Researcher: The target is a bromodomain-containing protein: RSFSNRLSVSSTERTGGTVTPKRQEQLRFCARLLKEMLSKKHVAYAWPFYKPVDAKALGLHDYHDIIKHPMDLSTIKKKLDNRQYRDAQEFAADVRLMFSNCYKYNPPDHDAHLFQKFRQKAWNDCLKSL

The starting antibody Fv is: VH: QVQLQESGPGLVKPSETLSLTCTVSGFNDDIYADHWVRQAPGKGLEWLGVIFPMEPTEYNTPFTSRLTISVDTSKNQFSLKLSSVTAADTAVYYCARHVRFSGAHWGQGTLVTVSS VL: EIVLTQSPDFQSVTPKEKVTITCRASQSVGNSLHWYQQKPDQSPKLLIKLTKTQASGIPSRFSGSGSGTDFTLTINSLEAEDAATYYCQQRRDWPRTFGQGTKLEIK

Here is the predicted structure of the unmutated complex.
């Protein structure tokens, strides 16, 4: 199916909506930030966020009762690669959702200090680019 | 039903390398961090180090020059090598797999004695 | 590195008593303080994670409390099978560290 007629008239690929040059530059920055977040530099505190939570394998029988919108870095990367973000703000919202889910499921969680350290670096860098 | 089993020689000569392998079975999640811990006879637990996904490591400070932790994902195994051992390295060695949300699974432990 | 100091080192107790073991950290560990039970000739067994959350299969008589630098493991109505050595562990920072242990014996 074609896009909205004005924005898709010149496109040979089918992706969601048209992204302006400014938004494309912001999304390229988000891709670089995500690559850094997944790098060995941060693995000691970032590794719990690498993949979707497998509640069954982890024995977390109430996880999906409490967390309605799961999110993780691999899903964010897939969405970014598949052009499912219109702008950097949608990317940042998924990063925020990922951290919020962690706090919601484990309150009060000061293992969140490691997550807070990761959040501070990722969020501060991402927000500055906006 | 996660099971971890340590294996390797129970006797190692001074100055040689202590080598142990941990075999993991019954585990379905693909994200974890693998640890080694030891306990000298009559003493407390001593954390040795960890290997993370994509193979970065952290080692306890006294062991940074002597300890290597490695993984063989095709065999569901991770390993410890401790070089230049002395009698002070005699201990029960445990492998452990840490999972998200602070869970941990431990092996049974294996005694390694360093003696001539 | 974060040093954990447990108290007492040893305690001889009568069944059905309430037992309290403390763990003090040299700097804040937030809630990232975990308790293990180790019976003779066995591997350590996780009892309490993240200060107060019981691990799977742990009897309700075991509870944890505290925050920051001061933490407590409580055994309400001690049973004979609880004779063991108890360790706290911090997972806030690298290297991971354990307390020196508290040995409980049954009178």
């Amino acid at each position: 199916r074609s896009f909205s007629n004005r924005l898709s008239v010149s496109s040979t690929e089918r992706t969601g909506g048209t992204v302006t040059p400014k938004r494309q530059e912001q999304l390229r920055f988000c891709a670089r930030l995500l690559k850094e977040m997944l790098s060995k530099k941060h693995v000691a505190y970032a590794w719990p966020f690498y993949k979707p939570v497998d509640a069954k394998a982890l024995g977390l029988h109430d996880y999906h009762d409490i967390i309605k919108h799961p999110m993780d870095l691999s899903t964010i990367k897939k969405k970014l690669d598949n052009r499912q973000y219109r702008d950097a703000q949608e990317f940042a919202a998924d990063v925020r959702l990922m951290f919020s889910n962690c706090y919601k499921y484990n309150p009060p969680d000061h293992d969140a200090h490691l997550f807070q350290k990761f959040r501070q670096k990722a969020w501060n860098d991402c927000l500055k680019s906006l | 039903q996660v099971q971890l089993q340590e294996s390797g020689p129970g006797l190692v000569k001074p100055s040689e390398t202590l080598s142990l392998t941990c075999t993991v079975s019954g585990f379905n999640d693909d994200i974890y961090a693998d640890h080694w811990v030891r306990q000298a006879p009559g003493k407390g637990l001593e954390w040795l180090g960890v290997i993370f996904p994509m193979e970065p490591t952290e080692y306890n400070t006294p062991f940074t020059s002597r300890l290597t932790i490695s993984v063989d994902t095709s065999k569901n195994q991770f390993s410890l090598k401790l070089s230049s051992v002395t009698a002070a390295d005699t201990a029960v060695y445990y492998c452990a797999r840490h999972v998200r949300f602070s869970g941990a699974h431990w092996g049974q432990g294996t005694l390694v004695t360093v003696s001539s | 590195e974060i040093v954990l100091t447990q108290s007492p080192d040893f305690q001889s107790v009568t069944p059905k008593e309430k037992v309290t073991i403390t763990c003090r950290a040299s700097q804040s560990v937030g809630n990232s303080l975990h308790w293990y039970q180790q019976k003779p000739d066995q591997s350590p067994k996780l009892l309490i994670k993240l200060t107060k959350t019981q691990a799977s299969g742990i009897p309700s008589r075991f509870s944890g409390s505290g925050s920051g630098t001061d933490f407590t493991l409580t055994i309400n109505s001690l049973e004979a099978e609880d004779a063991a050595t108890y360790y706290c562990q911090q997972r806030r920072d690298w290297p991971r560290t354990f307390g020196q242990g508290t040995k409980l014996e049954i009178k």

Modeller: All the structures and binding effects discussed here are computed predictions, not measurements.

Researcher: Take L:R96Y, with H: and L: marking the heavy and light chains, target residues unprefixed, and each chain numbered sequentially. This CDR-L3 arginine has no lasting target contact. How does the substitution affect binding strength?

Modeller: Predicted binding strength increases, making this the running best. The tyrosine has no lasting contact either, although H:D30 now rests against K51. The contacts do not clearly explain the gain.

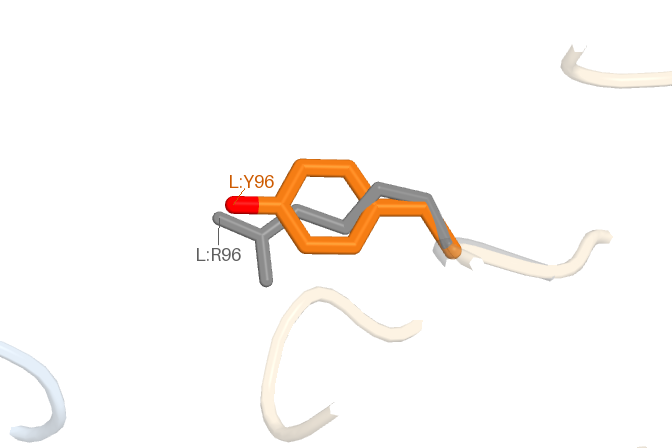
L:R96Y, with the old binder overlaid on the new pose, the old side chain gray and the new orange; target residues, blue in close-ups, are too distant to appear. Each close-up shows one of several predicted models, with close polar atoms joined by dashes; the text counts only contacts that most of the models share.

Researcher: In CDR-H2, H:F52 lies against V43, A44 and W47. Is it true that H:F52Y would impair recognition?

Modeller: Not true; predicted recognition improves, and the substitution is kept. Tyrosine meets the same residues, while H:M54 leaves Y50 and H:R100 reaches L58. The ring presumably preserves the hydrophobic fit, but the hydroxyl has no evident target partner to explain the improvement.

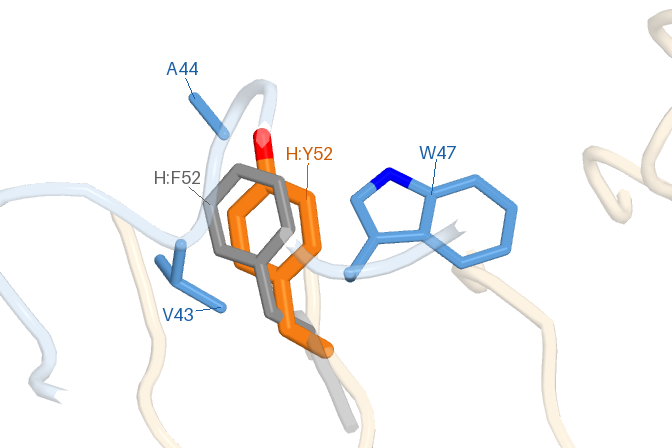
H:F52Y beside target V43, A44 and W47.

Researcher: H:H98 in CDR-H3 touches W47. Does H:H98D weaken binding?

Modeller: No, it is predicted to strengthen it, and it joins the running best. Aspartate still touches W47, while H:E58 gains a salt bridge to K40 and H:I31 meets Y50. The benefit may be indirect, through how the neighbouring loops settle.

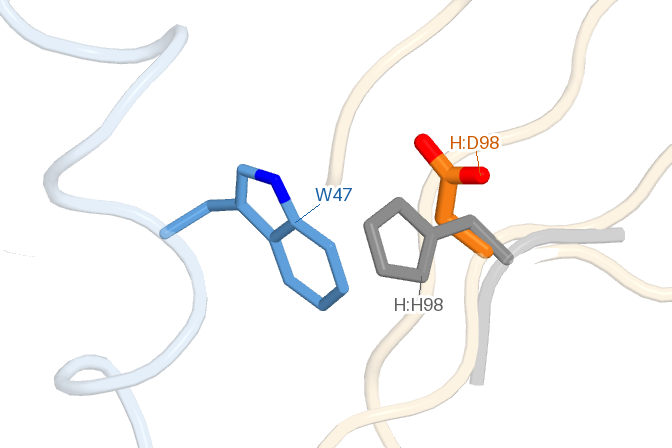
H:H98D beside target W47.

Researcher: L:W94 in CDR-L3 covers V43 and A44. What is the impact of L:W94A?

Modeller: Computed binding strength is about the same, so the tryptophan stays. Alanine makes no persistent contact. The large ring seems dispensable, perhaps because H:Y52 also covers that patch.

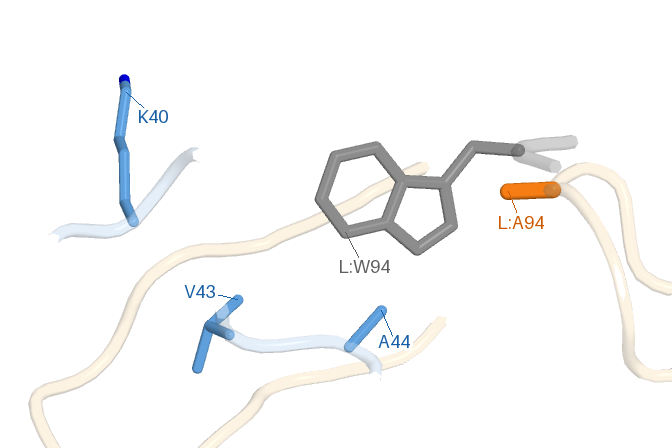
L:W94A with target K40, V43 and A44.

Researcher: In CDR-H3, H:R100 contacts W47, P48 and L58 and hydrogen-bonds to the backbone of P48, K51 and P52. H:F101 sits among V53, L58, L60, Y105 and N106. Would H:R100K+H:F101M impair recognition?

Modeller: Yes, predicted recognition is severely impaired, and the pair is dropped. No reliable bound arrangement emerges. Lysine keeps the charge without arginine's spread of hydrogen-bond donors, and methionine is hydrophobic without a flat ring. Either loss could matter, and this variant cannot separate them.

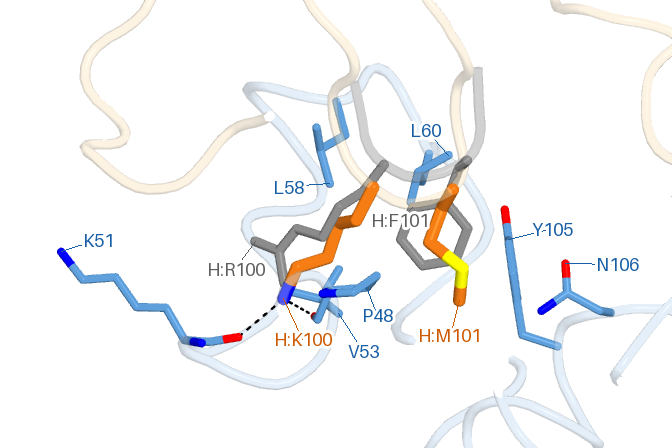
H:R100K+H:F101M with target P48, K51, V53, L58, L60, Y105 and N106.

Researcher: Does H:R100Q alone, replacing the arginine that bonds to that backbone stretch, weaken binding?

Modeller: Yes, modelled binding is far weaker, so the arginine stays. Again the complex is too uncertain to describe. Glutamine is shorter and neutral, and probably cannot span the backbone carbonyls that a guanidinium group reaches together.

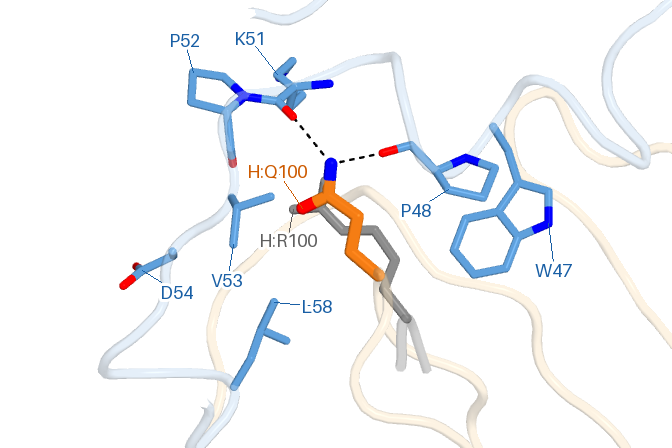
H:R100Q with target residues including W47, P48, K51, P52 and L58.

Researcher: H:D30 in CDR-H1 rests against K51. What does H:D30W do to binding strength?

Modeller: Predicted strength falls sharply, and the variant is set aside. Tryptophan touches K51 and D54 and hydrogen-bonds to D54, while L:W94 loses V43. The added contacts do not account for the fall. Removing a negative charge near K51, or accommodating so much bulk, may outweigh them.

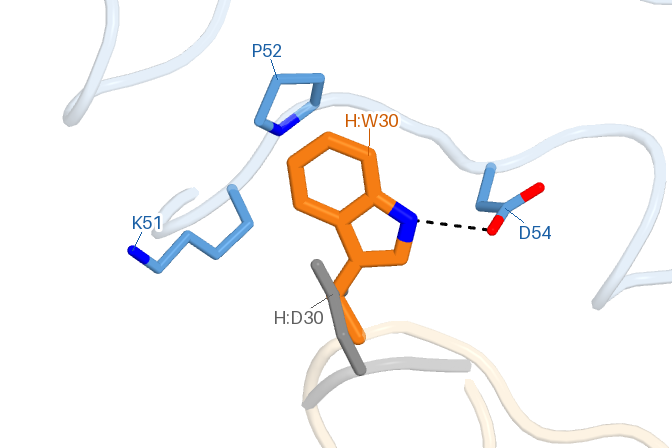
H:D30W with target K51, P52 and D54.

Researcher: L:T53 in CDR-L2 only grazes D109. L:T53Q would impair recognition: true?

Modeller: Not true; predicted recognition holds steady, and the running best is unchanged. Glutamine also just brushes D109, so its extra length seems to find no useful partner.

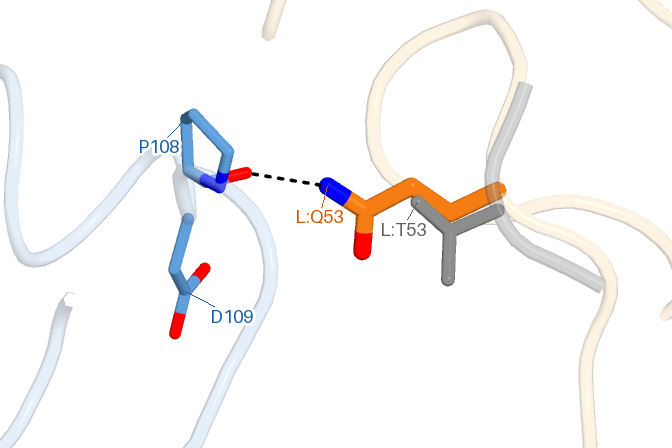
L:T53Q near target P108 and D109.

Researcher: H:I31 in CDR-H1 nestles against W47, P48, Y50 and K51. Does H:I31L weaken binding?

Modeller: No, computed binding looks unaffected, and isoleucine is retained. Leucine loses P48 but keeps the others, and H:D30 forms a salt bridge with K51. Either aliphatic shape apparently suits this surface.

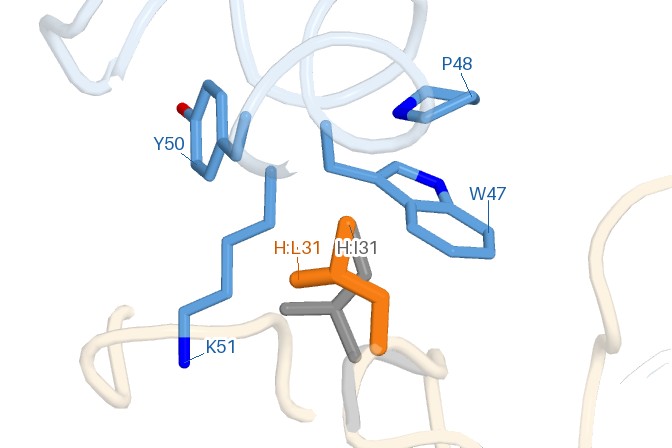
H:I31L against target W47, P48, Y50 and K51.

Researcher: L:N31 in CDR-L1 has only a glancing contact with H113. What is the effect of L:N31L?

Modeller: Expected binding strength is essentially unchanged, so it is not adopted. Leucine scarcely reaches H113 either, and probably buries too little surface to benefit from being hydrophobic.

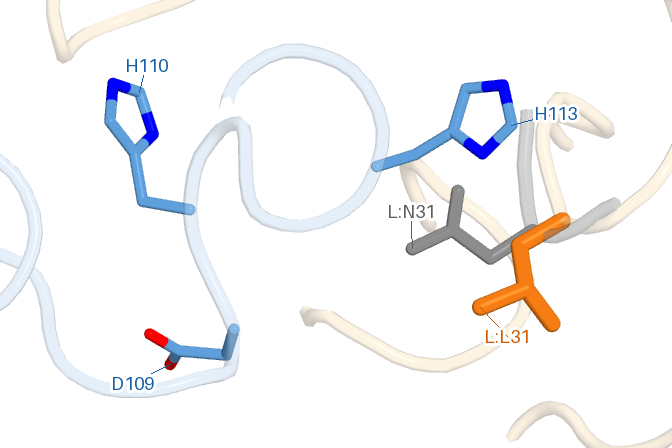
L:N31L near target D109, H110 and H113.

Researcher: H:P53F+L:N31H changes that same asparagine along with a CDR-H2 proline lying against W47 and Y50. Would recognition suffer?

Modeller: Yes, it is predicted to suffer greatly, and neither is kept. The phenylalanine touches Y50 but not W47, the histidine finds no stable partner, and the H:E58 salt bridge to K40 disappears. Replacing a compact, rigid proline may disturb CDR-H2, although neither substitution is assessed alone.

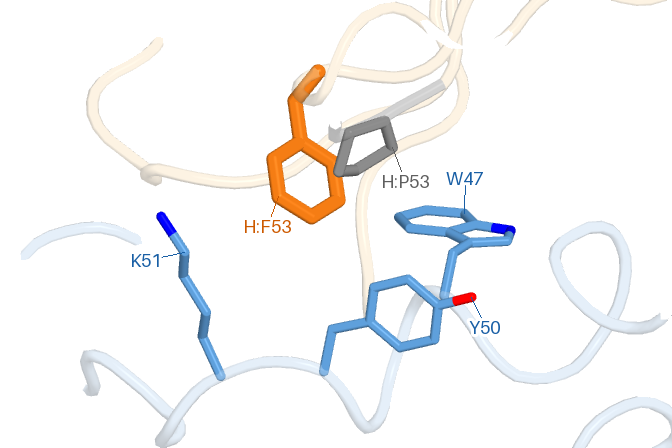
H:P53F with target W47, Y50 and K51.

Researcher: L:N31 skims H113, and L:R92 in CDR-L3 has no persistent contact. Does L:N31T+L:R92E weaken binding?

Modeller: No, modelled binding strengthens, and both enter the running best. L:T31 hydrogen-bonds to H113, which L:L50 now touches too. L:E92 forms salt bridges with K117 and K121, plus a backbone hydrogen bond with K117. An acid plausibly suits those helical lysines better than arginine does, but threonine also gains a bond, so the credit belongs to the pair.

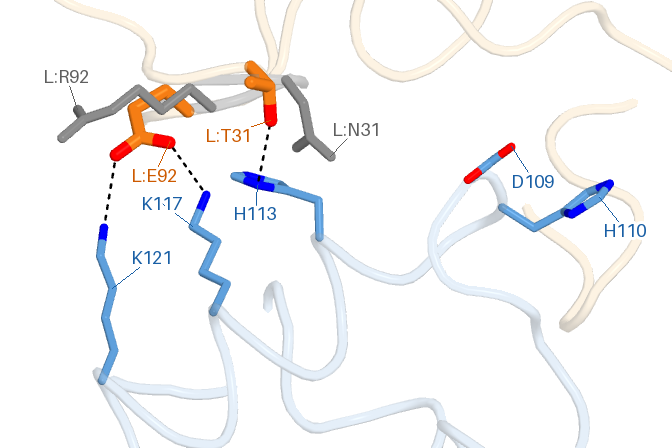
L:N31T+L:R92E with target D109, H110, H113, K117 and K121.

Researcher: H:F101 occupies the pocket lined by V53, L58, L60, Y105 and N106. How does H:F101K affect binding strength?

Modeller: Predicted strength decreases, so phenylalanine stays. Of those contacts lysine keeps only L60, adding a backbone hydrogen bond with H110. The light chain also loses polar links to H113 and D111. A flexible, charged side chain is probably a poor filler for this largely hydrophobic pocket.

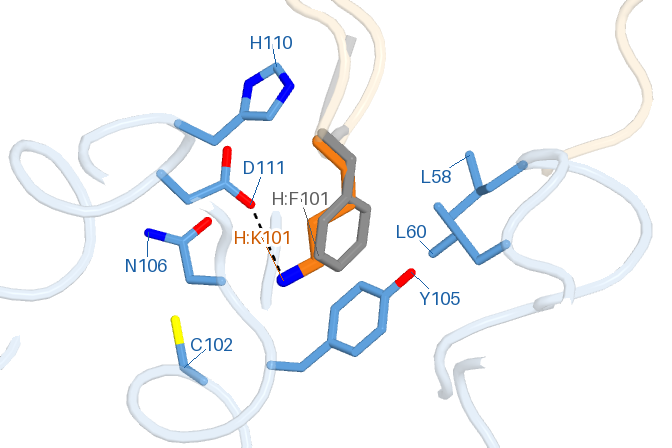
H:F101K with target residues including L58, L60, Y105, N106 and H110.

Researcher: H:R100 still holds the backbone of P48, K51 and P52. Is it true that H:R100H would impair recognition?

Modeller: True, predicted recognition is impaired, and the variant is dropped. Histidine touches only P48 and makes none of those hydrogen bonds. As with glutamine, the likely shortfall is in reach and in the arrangement of donors.

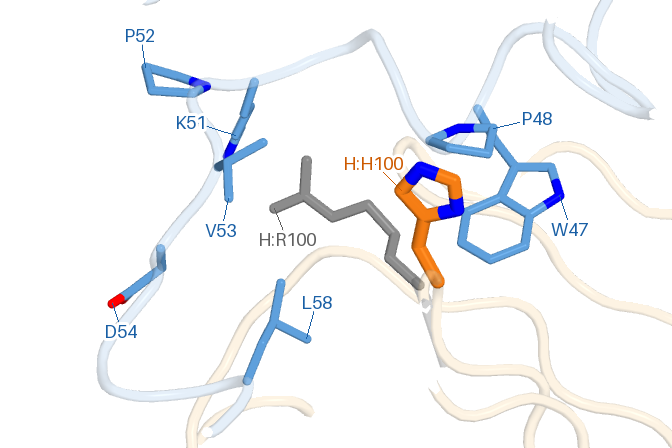
H:R100H with target residues including W47, P48, K51, P52 and L58.

Researcher: H:N28 in CDR-H1 just brushes A57. Does H:N28Q weaken binding?

Modeller: No, predicted binding looks unaffected, and the running best stands. Glutamine is equally marginal against A57, suggesting a peripheral position. The salt bridge from L:K49 to D111 and the hydrogen bond from L:T53 to D109 vanish without apparent cost.

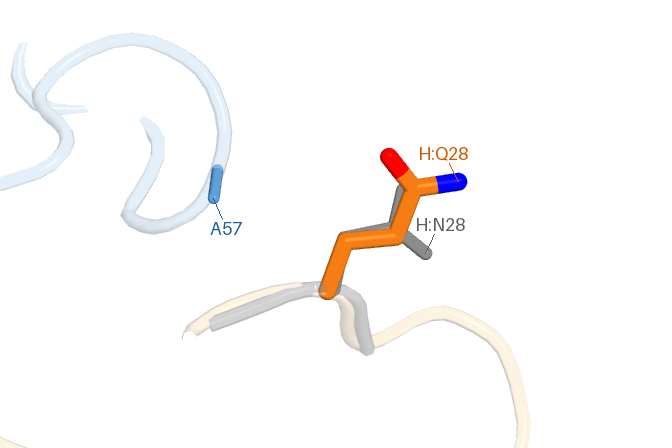
H:N28Q near target A57.

Researcher: L:R91 in CDR-L3 makes only faint contact with K117. What is the impact of L:R91S?

Modeller: Computed binding strength decreases, so arginine is retained. Serine's contact is just as faint, but H:T57 and H:E58 lose their bonds to K40, and H113 trades its hydrogen bond with L:T31 for one with L:E92. The arginine may help position the loops of both chains.

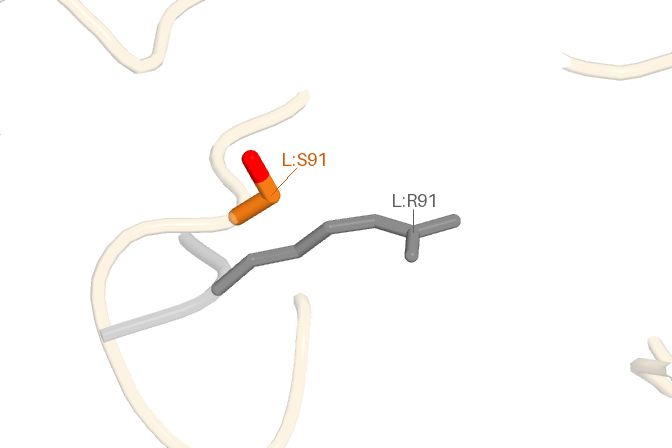
L:R91S, with no target residue near enough to be drawn.

Researcher: H:D29 in CDR-H1 touches L58 and sits near the like-charged D54, while H:E58 in CDR-H2 forms a salt bridge with K40. Would H:D29T+H:E58I impair recognition?

Modeller: Yes, predicted recognition is impaired, and the pair is not kept. Threonine retains L58 without the charge conflict, while isoleucine touches K40 but cannot pair with its charge. H:R100 also loses W47 and L58. These losses may outweigh any relief near D54, though the individual effects are unresolved.

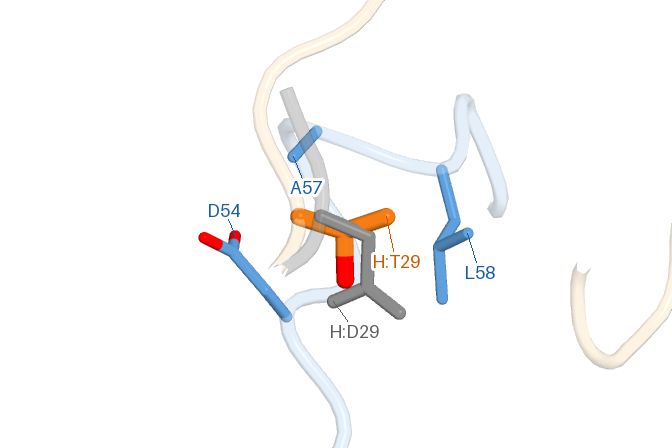
H:D29T with target D54, A57 and L58.

Researcher: Which design is best overall?

Modeller: The one carrying H:F52Y+H:H98D+L:N31T+L:R92E+L:R96Y, which has a confidently modelled interface and is predicted to bind far better than the start: VH: QVQLQESGPGLVKPSETLSLTCTVSGFNDDIYADHWVRQAPGKGLEWLGVIYPMEPTEYNTPFTSRLTISVDTSKNQFSLKLSSVTAADTAVYYCARDVRFSGAHWGQGTLVTVSS VL: EIVLTQSPDFQSVTPKEKVTITCRASQSVGTSLHWYQQKPDQSPKLLIKLTKTQASGIPSRFSGSGSGTDFTLTINSLEAEDAATYYCQQREDWPYTFGQGTKLEIK

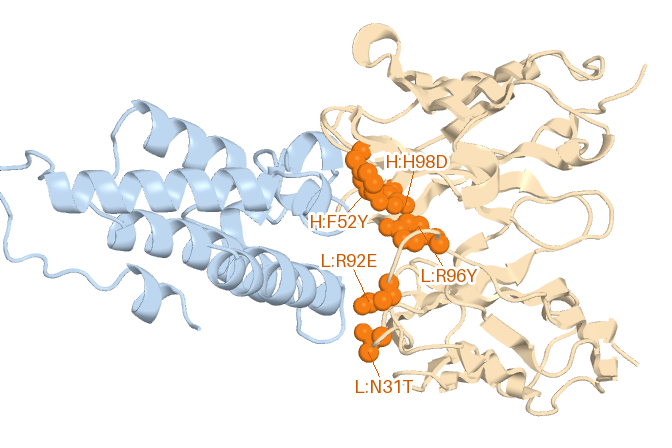
The whole final complex, with the target pale blue, the binder pale orange and side chains that differ from the start as orange spheres.

Researcher: What does this target want from a binder?

Modeller: The predictions favor a CDR-H3 anchor, with arginine at H:100 bonding to the backbone of P48, K51 and P52, and phenylalanine at H:101 filling the pocket around V53, L58, L60 and Y105. Around W47 they favor tyrosine at H:52, aspartate at H:98, isoleucine or leucine at H:31, and probably proline at H:53.

Acidic side chains appear to suit the target's lysines: H:D30 near K51, H:E58 facing K40, and L:E92 facing K117 and K121, accompanied by L:T31 bonding to H113. The evidence for all but H:D30 comes from paired substitutions. Tyrosine at L:96 and arginine at L:91 are also favored despite little direct contact, whereas H:28, L:53 and L:94 tolerate the replacements examined.

The predictions argue against replacing H:R100, putting lysine in the H:F101 pocket, or placing a bulky aromatic at H:30, even when it adds contacts.